A nanobody against a helix-turn-helix protein

The starting design is a 122-residue nanobody lying against a largely helical face of its target, a helix-turn-helix domain-containing protein from Gammaproteobacteria.

Target sequence: MNVRESSLIAYDTLKTADLGRQEKQVLAGVALLIRTGQHTDGWVSRRQIAQLTGLETSTVAARTNSLIAAHRLVESEELTPCPVTGRNVHKVGLPASGGRAAA

Starting nanobody: QVQLVESGGGLVQAGGSLRLSCAASGLTSDIYAIGWFRQAPGKEREFVAAINLGVNLLYADSVKGRFTISRDNSKNTQYLQMNSLKPEDTAVYYCAAFRVGGGWANDDYDYWGQGTQVTVSS

Predicted complex (target, then binder):
């Protein structure tokens, strides 16, 4: 039950029937980056999302802000280096980063 | 029900090429990406390449410029073209389908194939 409960939180976050095309691309992109180990403790940068999705950086910024407002993404409190640019940025992640983090 | 079947593995000399295939059946609308992982004896399974079903590509740094992932929609098959192979590429290669609702640490929601062996000799 414990594994399914944390997975239900993650599953609910990824439900996309109510999202526009670009929001779906961004949310799936975050999930893919995390699933494939392209993250730091569940956090990914907007530039990583832009590289993956092919969306312009400004579009990714707008869509991540919409998803954060809708509680489908969370933004980090800390500034940490973006792996693409090296600049310190706020990163984004999935709400309730339950389940086990990949080592 | 989703099934993934890998093929195309084998023995190849360093510098050579192989093309892996992943034939998928029963794909559902909750699949958002398909990708390749590999695992060498005594090592952790590692990411190789993935294709977002919106046609965006992601590669591990160790394979960029050498490996290419592609998809043939008419056959529900994706391919991993592996060029300039090195002995360090020796591993079992797994195809995986990632679904909506899988937690980032919970593999129970993903679909995996049985794997295909790739061996690169010096």
């Amino acid at each position: 039950m414990n594994v399914r409960e944390s997975s239900l939180i993650a599953y609910d976050t990824l439900k996309t029937a109510d999202l526009g095309r670009q929001e779906k691309q961004v949310l799936a992109g975050v999930a893919l980056l995390i699933r494939t180990g392209q993250h730091t403790d569940g956090w990914v940068s907007r530039r990583q999302i832009a590289q993956l999705t092919g969306l312009e950086t400004s579009t990714v910024a707008a869509r991540t802000n919409s998803l954060i407002a809708a509680h489908r993404l969370v933004e980090s409190e800390e500034l940490t280096p973006c792996p693409v640019t090296g600049r310190n940025v706020h990163k984004v992640g999935l709400p309730a980063s339950g389940g086990r983090a990949a080592a | 029900q989703v099934q993934l079947v890998e093929s195309g593995g084998g023995l190849v000399q360093a510098g050579g090429s192989l093309r892996l295939s992943c034939a998928a059946s029963g794909l559902t609308s909750d699949i958002y990406a398909i990708g390749w992982f590999r695992q060498a004896p005594g090592k952790e399974r590692e990411f190789v390449a993935a294709i977002n079903l919106g046609v965006n590509l992601l590669y591990a740094d160790s394979v960029k410029g050498r490996f290419t992932i592609s998809r043939d929609n008419s056959k529900n098959t994706q391919y991993l073209q592996m060029n300039s192979l090195k002995p360090e590429d020796t591993a079992v290669y797994y195809c995986a389908a990632f679904r909506v609702g899988g937690g980032w640490a919970n593999d129970d929601y993903d679909y995996w194939g049985q794997g295909t062996q790739v061996t690169v000799s010096s």

The structures and effects on binding described here are computed estimates, and none has been measured. Numbering runs sequentially along each chain, without an antibody scheme.

In CDR1, Y32 rests on target A31. In CDR2, N56 meets target L52 and T53, while L58 lies across target L32, L33, T36, Q38 and L52. Framework F47 also touches T36. From CDR3, F98 covers target L32, R35 and T36, V100 reaches L14, W104 meets I34 and G42, and A105 touches R100. Target R35 makes a salt bridge with binder D110 and a hydrogen bond with the G103 backbone. This design is the first baseline, and each mutant is compared with the baseline of the moment.

The L58A mutant is predicted to have lower affinity. Alanine removes most of the CDR2 side chain that spans target L32, L33, T36, Q38 and L52, and the complex can no longer be placed reliably. This mostly nonpolar patch probably needs a longer side chain to cover it.

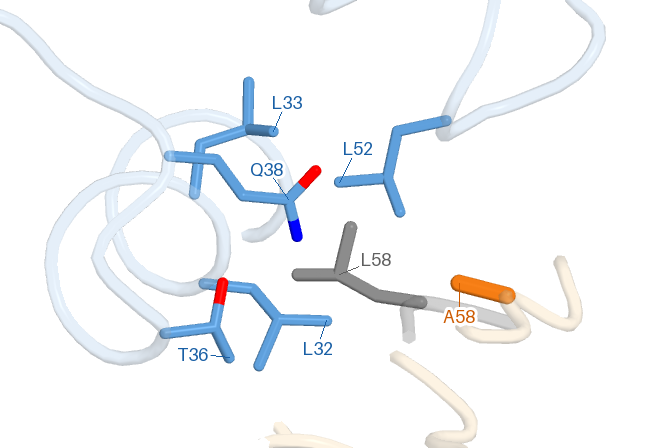
L58A beside target L32, L33, T36, Q38 and L52, with the old side chain gray, the new one orange and target residues blue. Only one of the repeated predictions is pictured each time, with dashes for its possible hydrogen bonds; only those that persist from model to model count as bonds in the text.

The binder is changed by L57T/V100L/W104Y, and the predicted result is stronger binding. The nanobody shifts. In CDR3, position 100 trades target L14 for L27 and A28, a natural nonpolar match for leucine, while 104 leaves I34 and G42 to graze L94, S97 and R100. Position 57 in CDR2 only brushes target L52, before and after. Binder F37 gains target R35, and L58 loses target L52. No replacement can be credited alone, and all three enter the baseline.

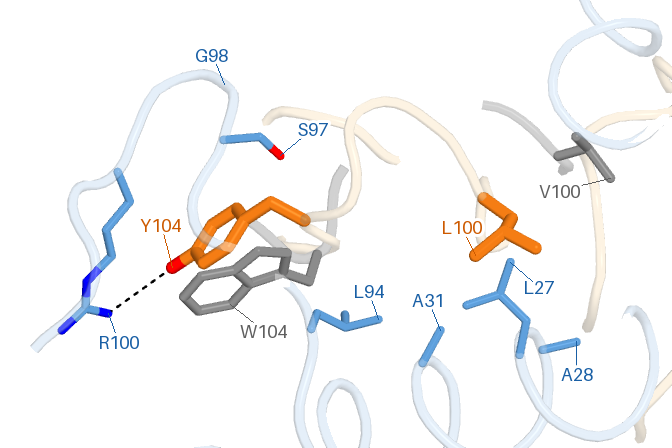
W104Y and V100L with target L27, A28, A31, L94, S97, G98 and R100.

Take Y59R, which is expected to hurt binding. This CDR2 tyrosine has no stable contact, and arginine only skims target Q38. The pose moves, bringing binder Y104 onto target P95 but taking L100 off L27, so the cost may be indirect.

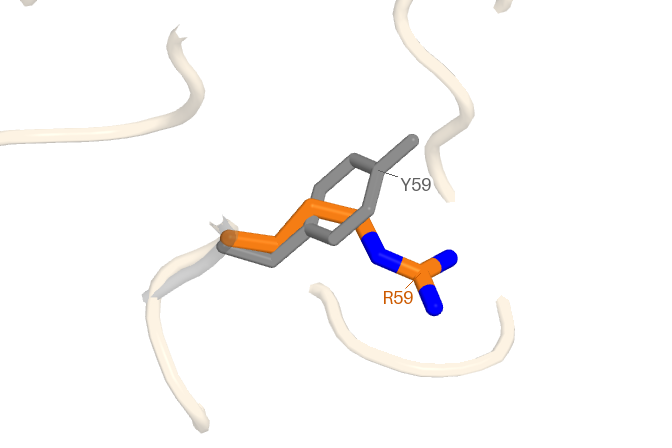
Y59R, with the old binder laid onto the new pose and no target residue near enough to draw.

The N56L/Y59R/Y104H mutant has reduced predicted affinity. In a shifted pose, leucine at 56 gives up the asparagine's contacts with target L52 and T53, R59 finds no partner, and H104 moves from the edge of L94 to I34. Since Y59R is unfavorable alone, the other two cannot be judged separately.

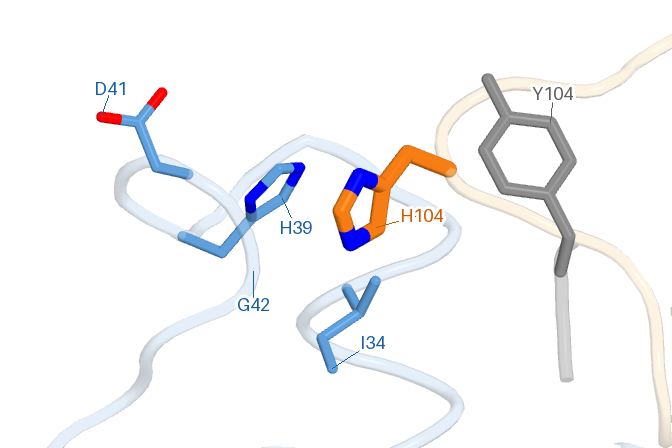
Y104H near target I34, H39, D41 and G42, with the old binder laid onto the new pose.

With T28Y/Y104W/D107T, what follows is a predicted impairment. Position 28 in CDR1 stays clear of the target. As the pose adjusts, W104 settles on target A31 and L94 and L58 gains L32, but threonine at 107 in CDR3 cannot keep the aspartate's salt bridge to target R35. Losing that charge pair may outweigh the added packing.

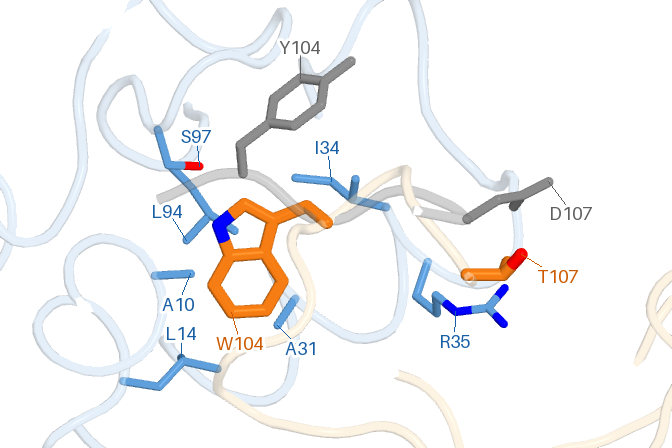
Y104W and D107T with target A10, L14, A31, I34, R35, L94 and S97.

Consider A50K/L58I/G103L, which is expected to hurt binding badly. No reliable pose emerges. In the baseline, A50 of CDR2 just reaches target L32, L58 lies on T36 and Q38, and G103 is free. A long, charged lysine beside L32 is a plausible culprit, though it is not tested alone.

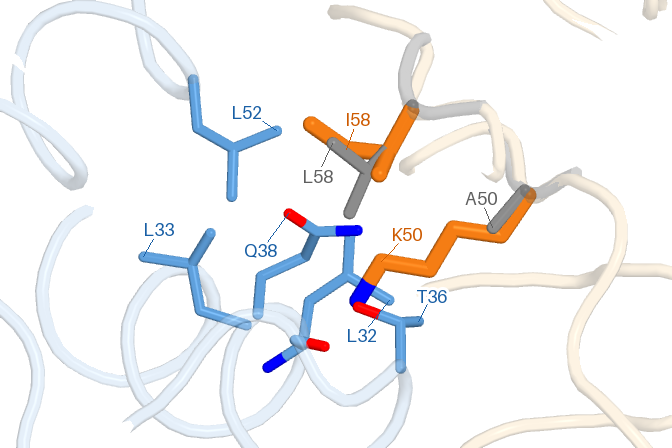
L58I and A50K laid onto the earlier pose, near target L32, L33, T36, Q38 and L52.

The S29H mutant is predicted to be about neutral for affinity. This CDR1 serine only grazes target T13, and histidine makes no lasting contact, as befits a peripheral position. The baseline stays.

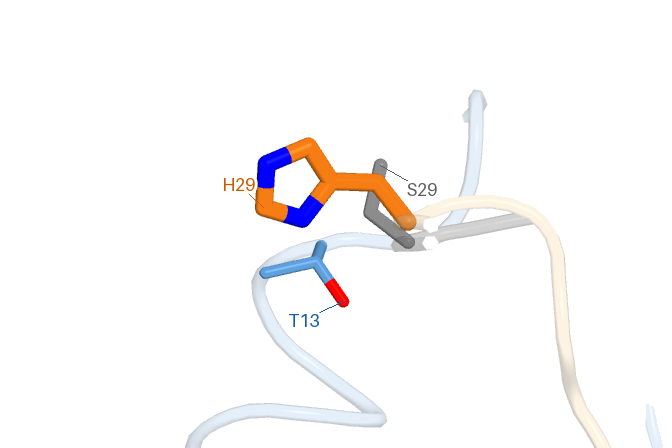
S29H near target T13, with the old binder laid onto the new pose.

Changing the binder by G103I brings a predicted gain in binding. Where glycine offers no side chain, isoleucine extends from CDR3 onto target L27 and A31. The nanobody resettles: N52 hydrogen-bonds to the backbone of target L52, L58 picks up target L32 and L52, and F37 leaves R35. The benefit could come from the new nonpolar contact or from the repositioning. G103I joins the baseline.

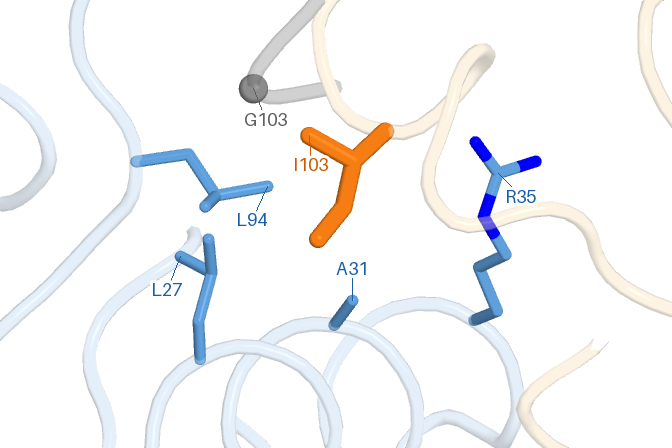
G103I with target L27, A31, R35 and L94, the old binder laid onto the new pose.

Now take A33L/I103S/Y104Q, which is expected to weaken binding severely. The complex has no dependable pose. In the baseline, A33 of CDR1 sits against target L32, and I103 against L27 and A31. Y104 lies on target L94 and P95 and hydrogen-bonds to R72 and, through its backbone, S97. The mutant adds bulk at the first site and removes nonpolar surface at the others, and any of these could matter.

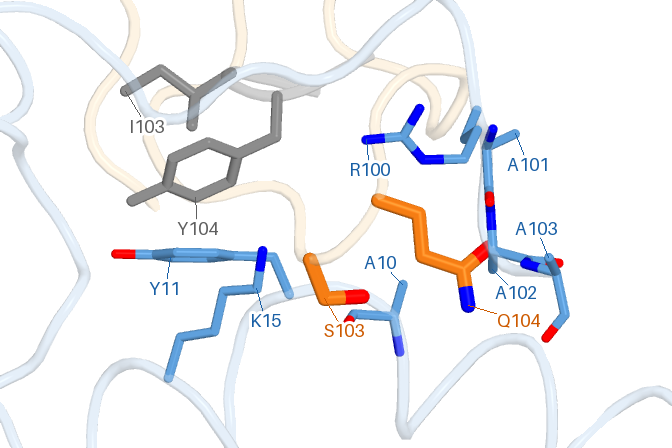
Y104Q and I103S laid onto the earlier pose, with target A10, Y11, K15, R100 and A101 to A103.

The Y32R mutant has a much lower predicted affinity. The CDR1 tyrosine lies on target A28 and L32, and with arginine the binder cannot be placed with confidence. A flexible, charged side chain presumably covers this nonpolar helix face poorly, especially with target R35 nearby.

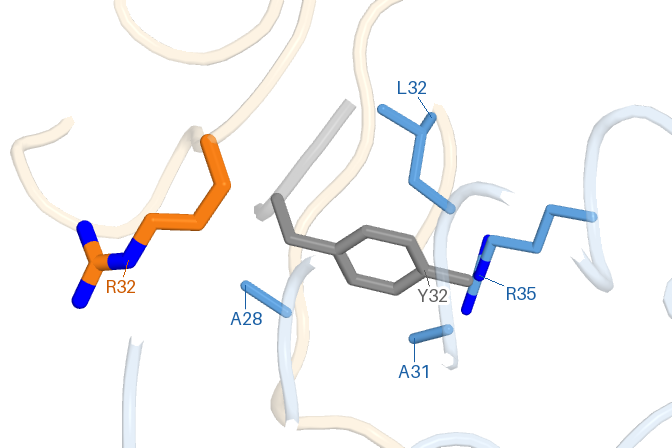
Y32R with target A28, A31, L32 and R35.

The binder is changed by L100I, with essentially no net effect predicted. Isoleucine exchanges target L27 and A28 for T16, while Y104 picks up target D12. Position 100 seems able to find other partners. Leucine stays in the baseline.

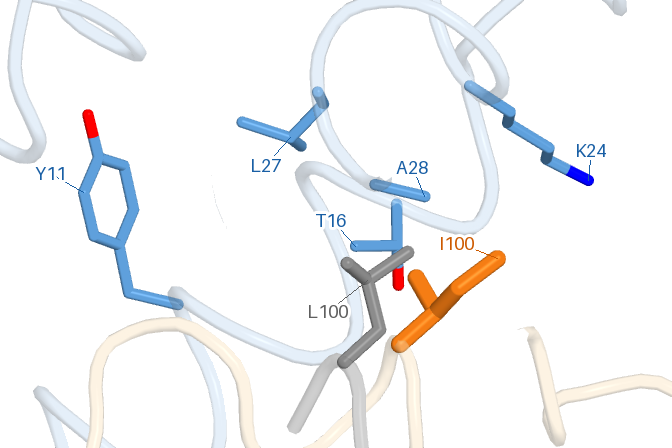
L100I with target Y11, T16, K24, L27 and A28.

Consider A33L alone, which is expected to do serious harm to binding. Leucine still touches target L32, but the pose shifts and binder F98 loses its own contact with that residue. The bulkier branched side chain probably crowds the site, which could also account for the result with A33L/I103S/Y104Q.

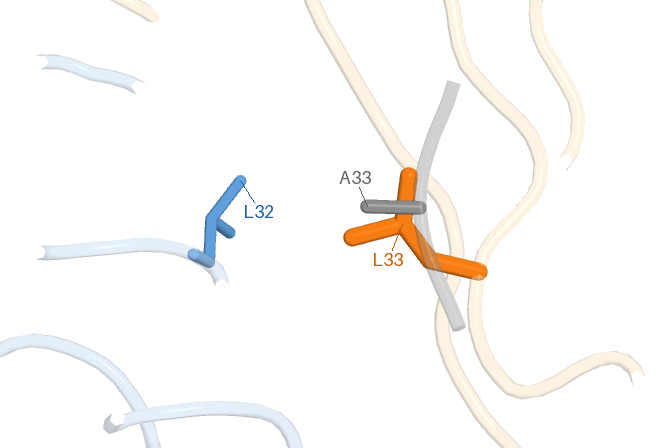
A33L against target L32.

The R99I/L100V/A105L mutant is predicted to lose affinity. Within CDR3, position 99 has no stable contact either way, valine at 100 leaves target L27 and A28 for T16, and 105 goes from brushing S97 to brushing R35. L100I makes the same move without penalty, so these contacts do not readily explain the loss.

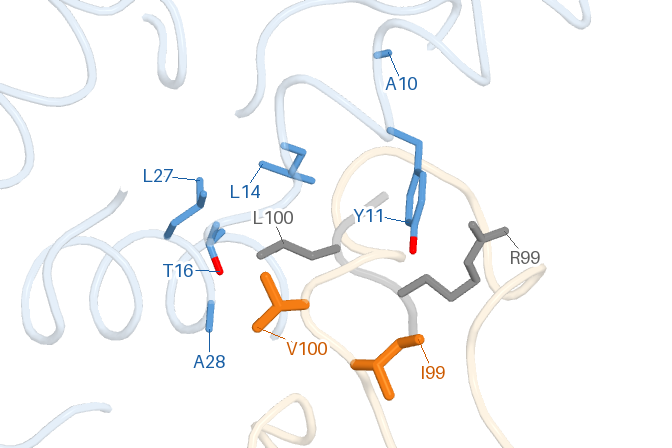
L100V and R99I with target A10, Y11, L14, T16, L27 and A28.

After A33E/L100M/Y109G, the predicted consequence is weaker binding. E33 still meets target L32, M100 keeps A28 but loses L27, and binder L53 gains target Q25. Position 109 in CDR3 has no steady contact before or after. A carboxylate against leucine may be costly, as may a glycine that loosens the loop, but the effects cannot be separated.

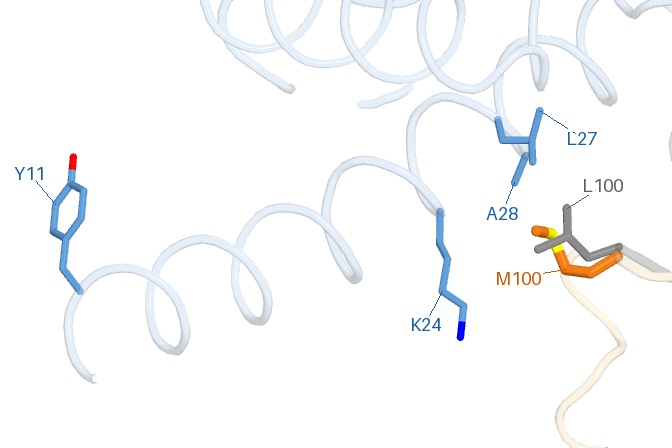
L100M with target Y11, K24, L27 and A28.

Turn to N52L, which is expected to help binding greatly. This CDR2 asparagine hydrogen-bonds to the backbone of target L52. Leucine gives that up and nests among target A28, G29, L32 and L52. With the accompanying shift, binder A50 closes on L32, and L53 on Q25 and A28. The small alanine and glycine probably leave a hollow in the helix face, and filling it appears to be worth more than the hydrogen bond. N52L enters the baseline.

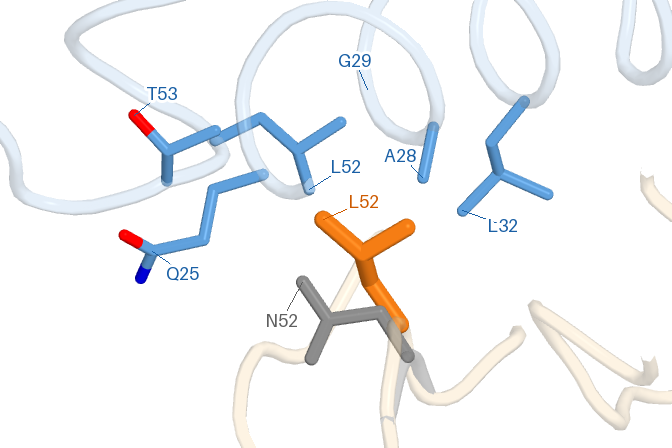
N52L with target Q25, A28, G29, L32, L52 and T53, the old binder laid onto the new pose.

The I103G mutant is about neutral in predicted affinity. Packing on target L27, A31 and L94 gives way to a glancing contact with R72, the pose shifts, and Y104 loses its hydrogen bond to the R72 backbone. The contacts do not explain why this costs so little. Perhaps leucine at binder position 52 now anchors the complex well enough. The baseline keeps isoleucine.

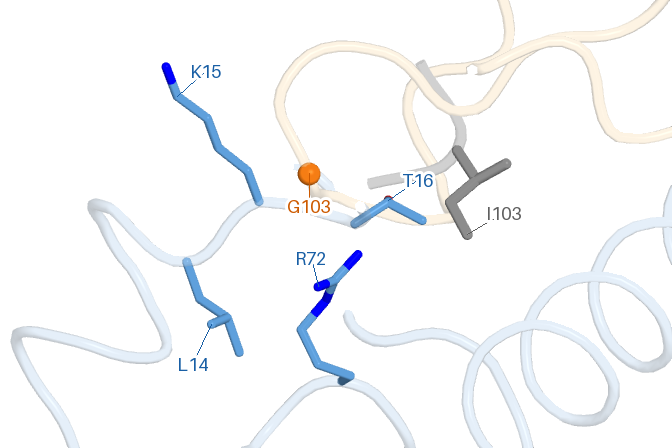
I103G with target L14, K15, T16 and R72, the old binder laid onto the new pose.

The binder is changed by L52N/I103G/Y104W, and a large loss of binding is predicted. Asparagine only grazes target L32 and L52, and in the shifted pose binder A50 and L53 lose their packing. G103 has no stable contact, and W104 keeps target L94 and P95 but loses R72. Given the separate results for N52L and I103G, position 52 is the likeliest cause, although tryptophan may contribute.

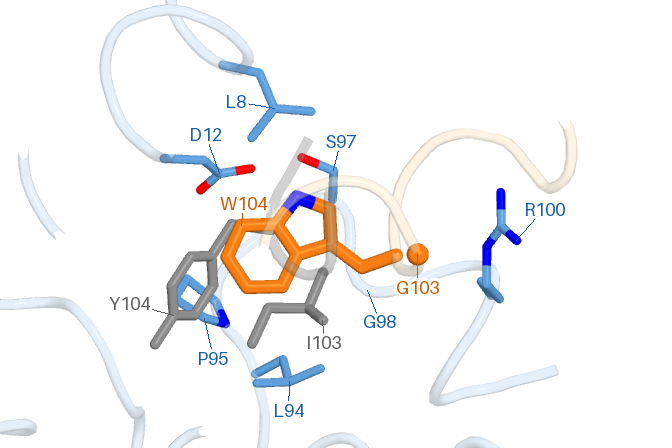
Y104W and I103G with target L8, D12, L94, P95, S97, G98 and R100, the old binder laid onto the new pose.

The best design overall carries N52L/L57T/V100L/G103I/W104Y. It is predicted to bind far better than the starting nanobody, with a confidently modelled interface.

Final nanobody: QVQLVESGGGLVQAGGSLRLSCAASGLTSDIYAIGWFRQAPGKEREFVAAILLGVNTLYADSVKGRFTISRDNSKNTQYLQMNSLKPEDTAVYYCAAFRLGGIYANDDYDYWGQGTQVTVSS

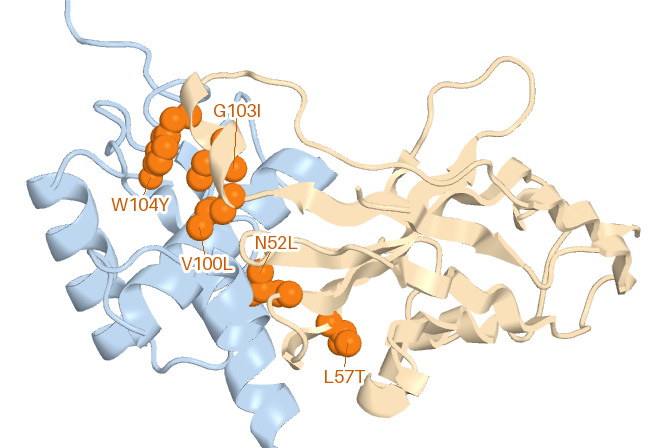
The final complex, with the target pale blue, the binder pale orange and side chains that differ from the start as orange spheres.

The predictions favor close nonpolar coverage of the target helix around A28, G29 and L32, together with the nearby target L52. On the binder, that means leucine at 52 to fill the hollow, leucine at 58 reaching toward target T36, tyrosine at 32 and a small alanine at 33. Binder A50, L53 and F98 complete this patch, and F47 rests on T36. Polar contacts sit around it, with binder N56 hydrogen-bonding to the backbone of target L52 and T53, and D110 pairing with target R35.

In CDR3, the favored design places aliphatic side chains at 100 and 103 on target L27, though 100 tolerates isoleucine and 103 tolerates glycine once 52 is leucine. Tyrosine at 104 offers packing on target L94 and P95 and a hydrogen bond to the R72 backbone, but its contribution is never isolated. The predictions argue against shortening L58 to alanine, crowding position 33, returning 52 to asparagine, and putting arginine at 32 or 59. More tentatively, they discourage other charges beside target L32 and the removal of acidic partners for target R35.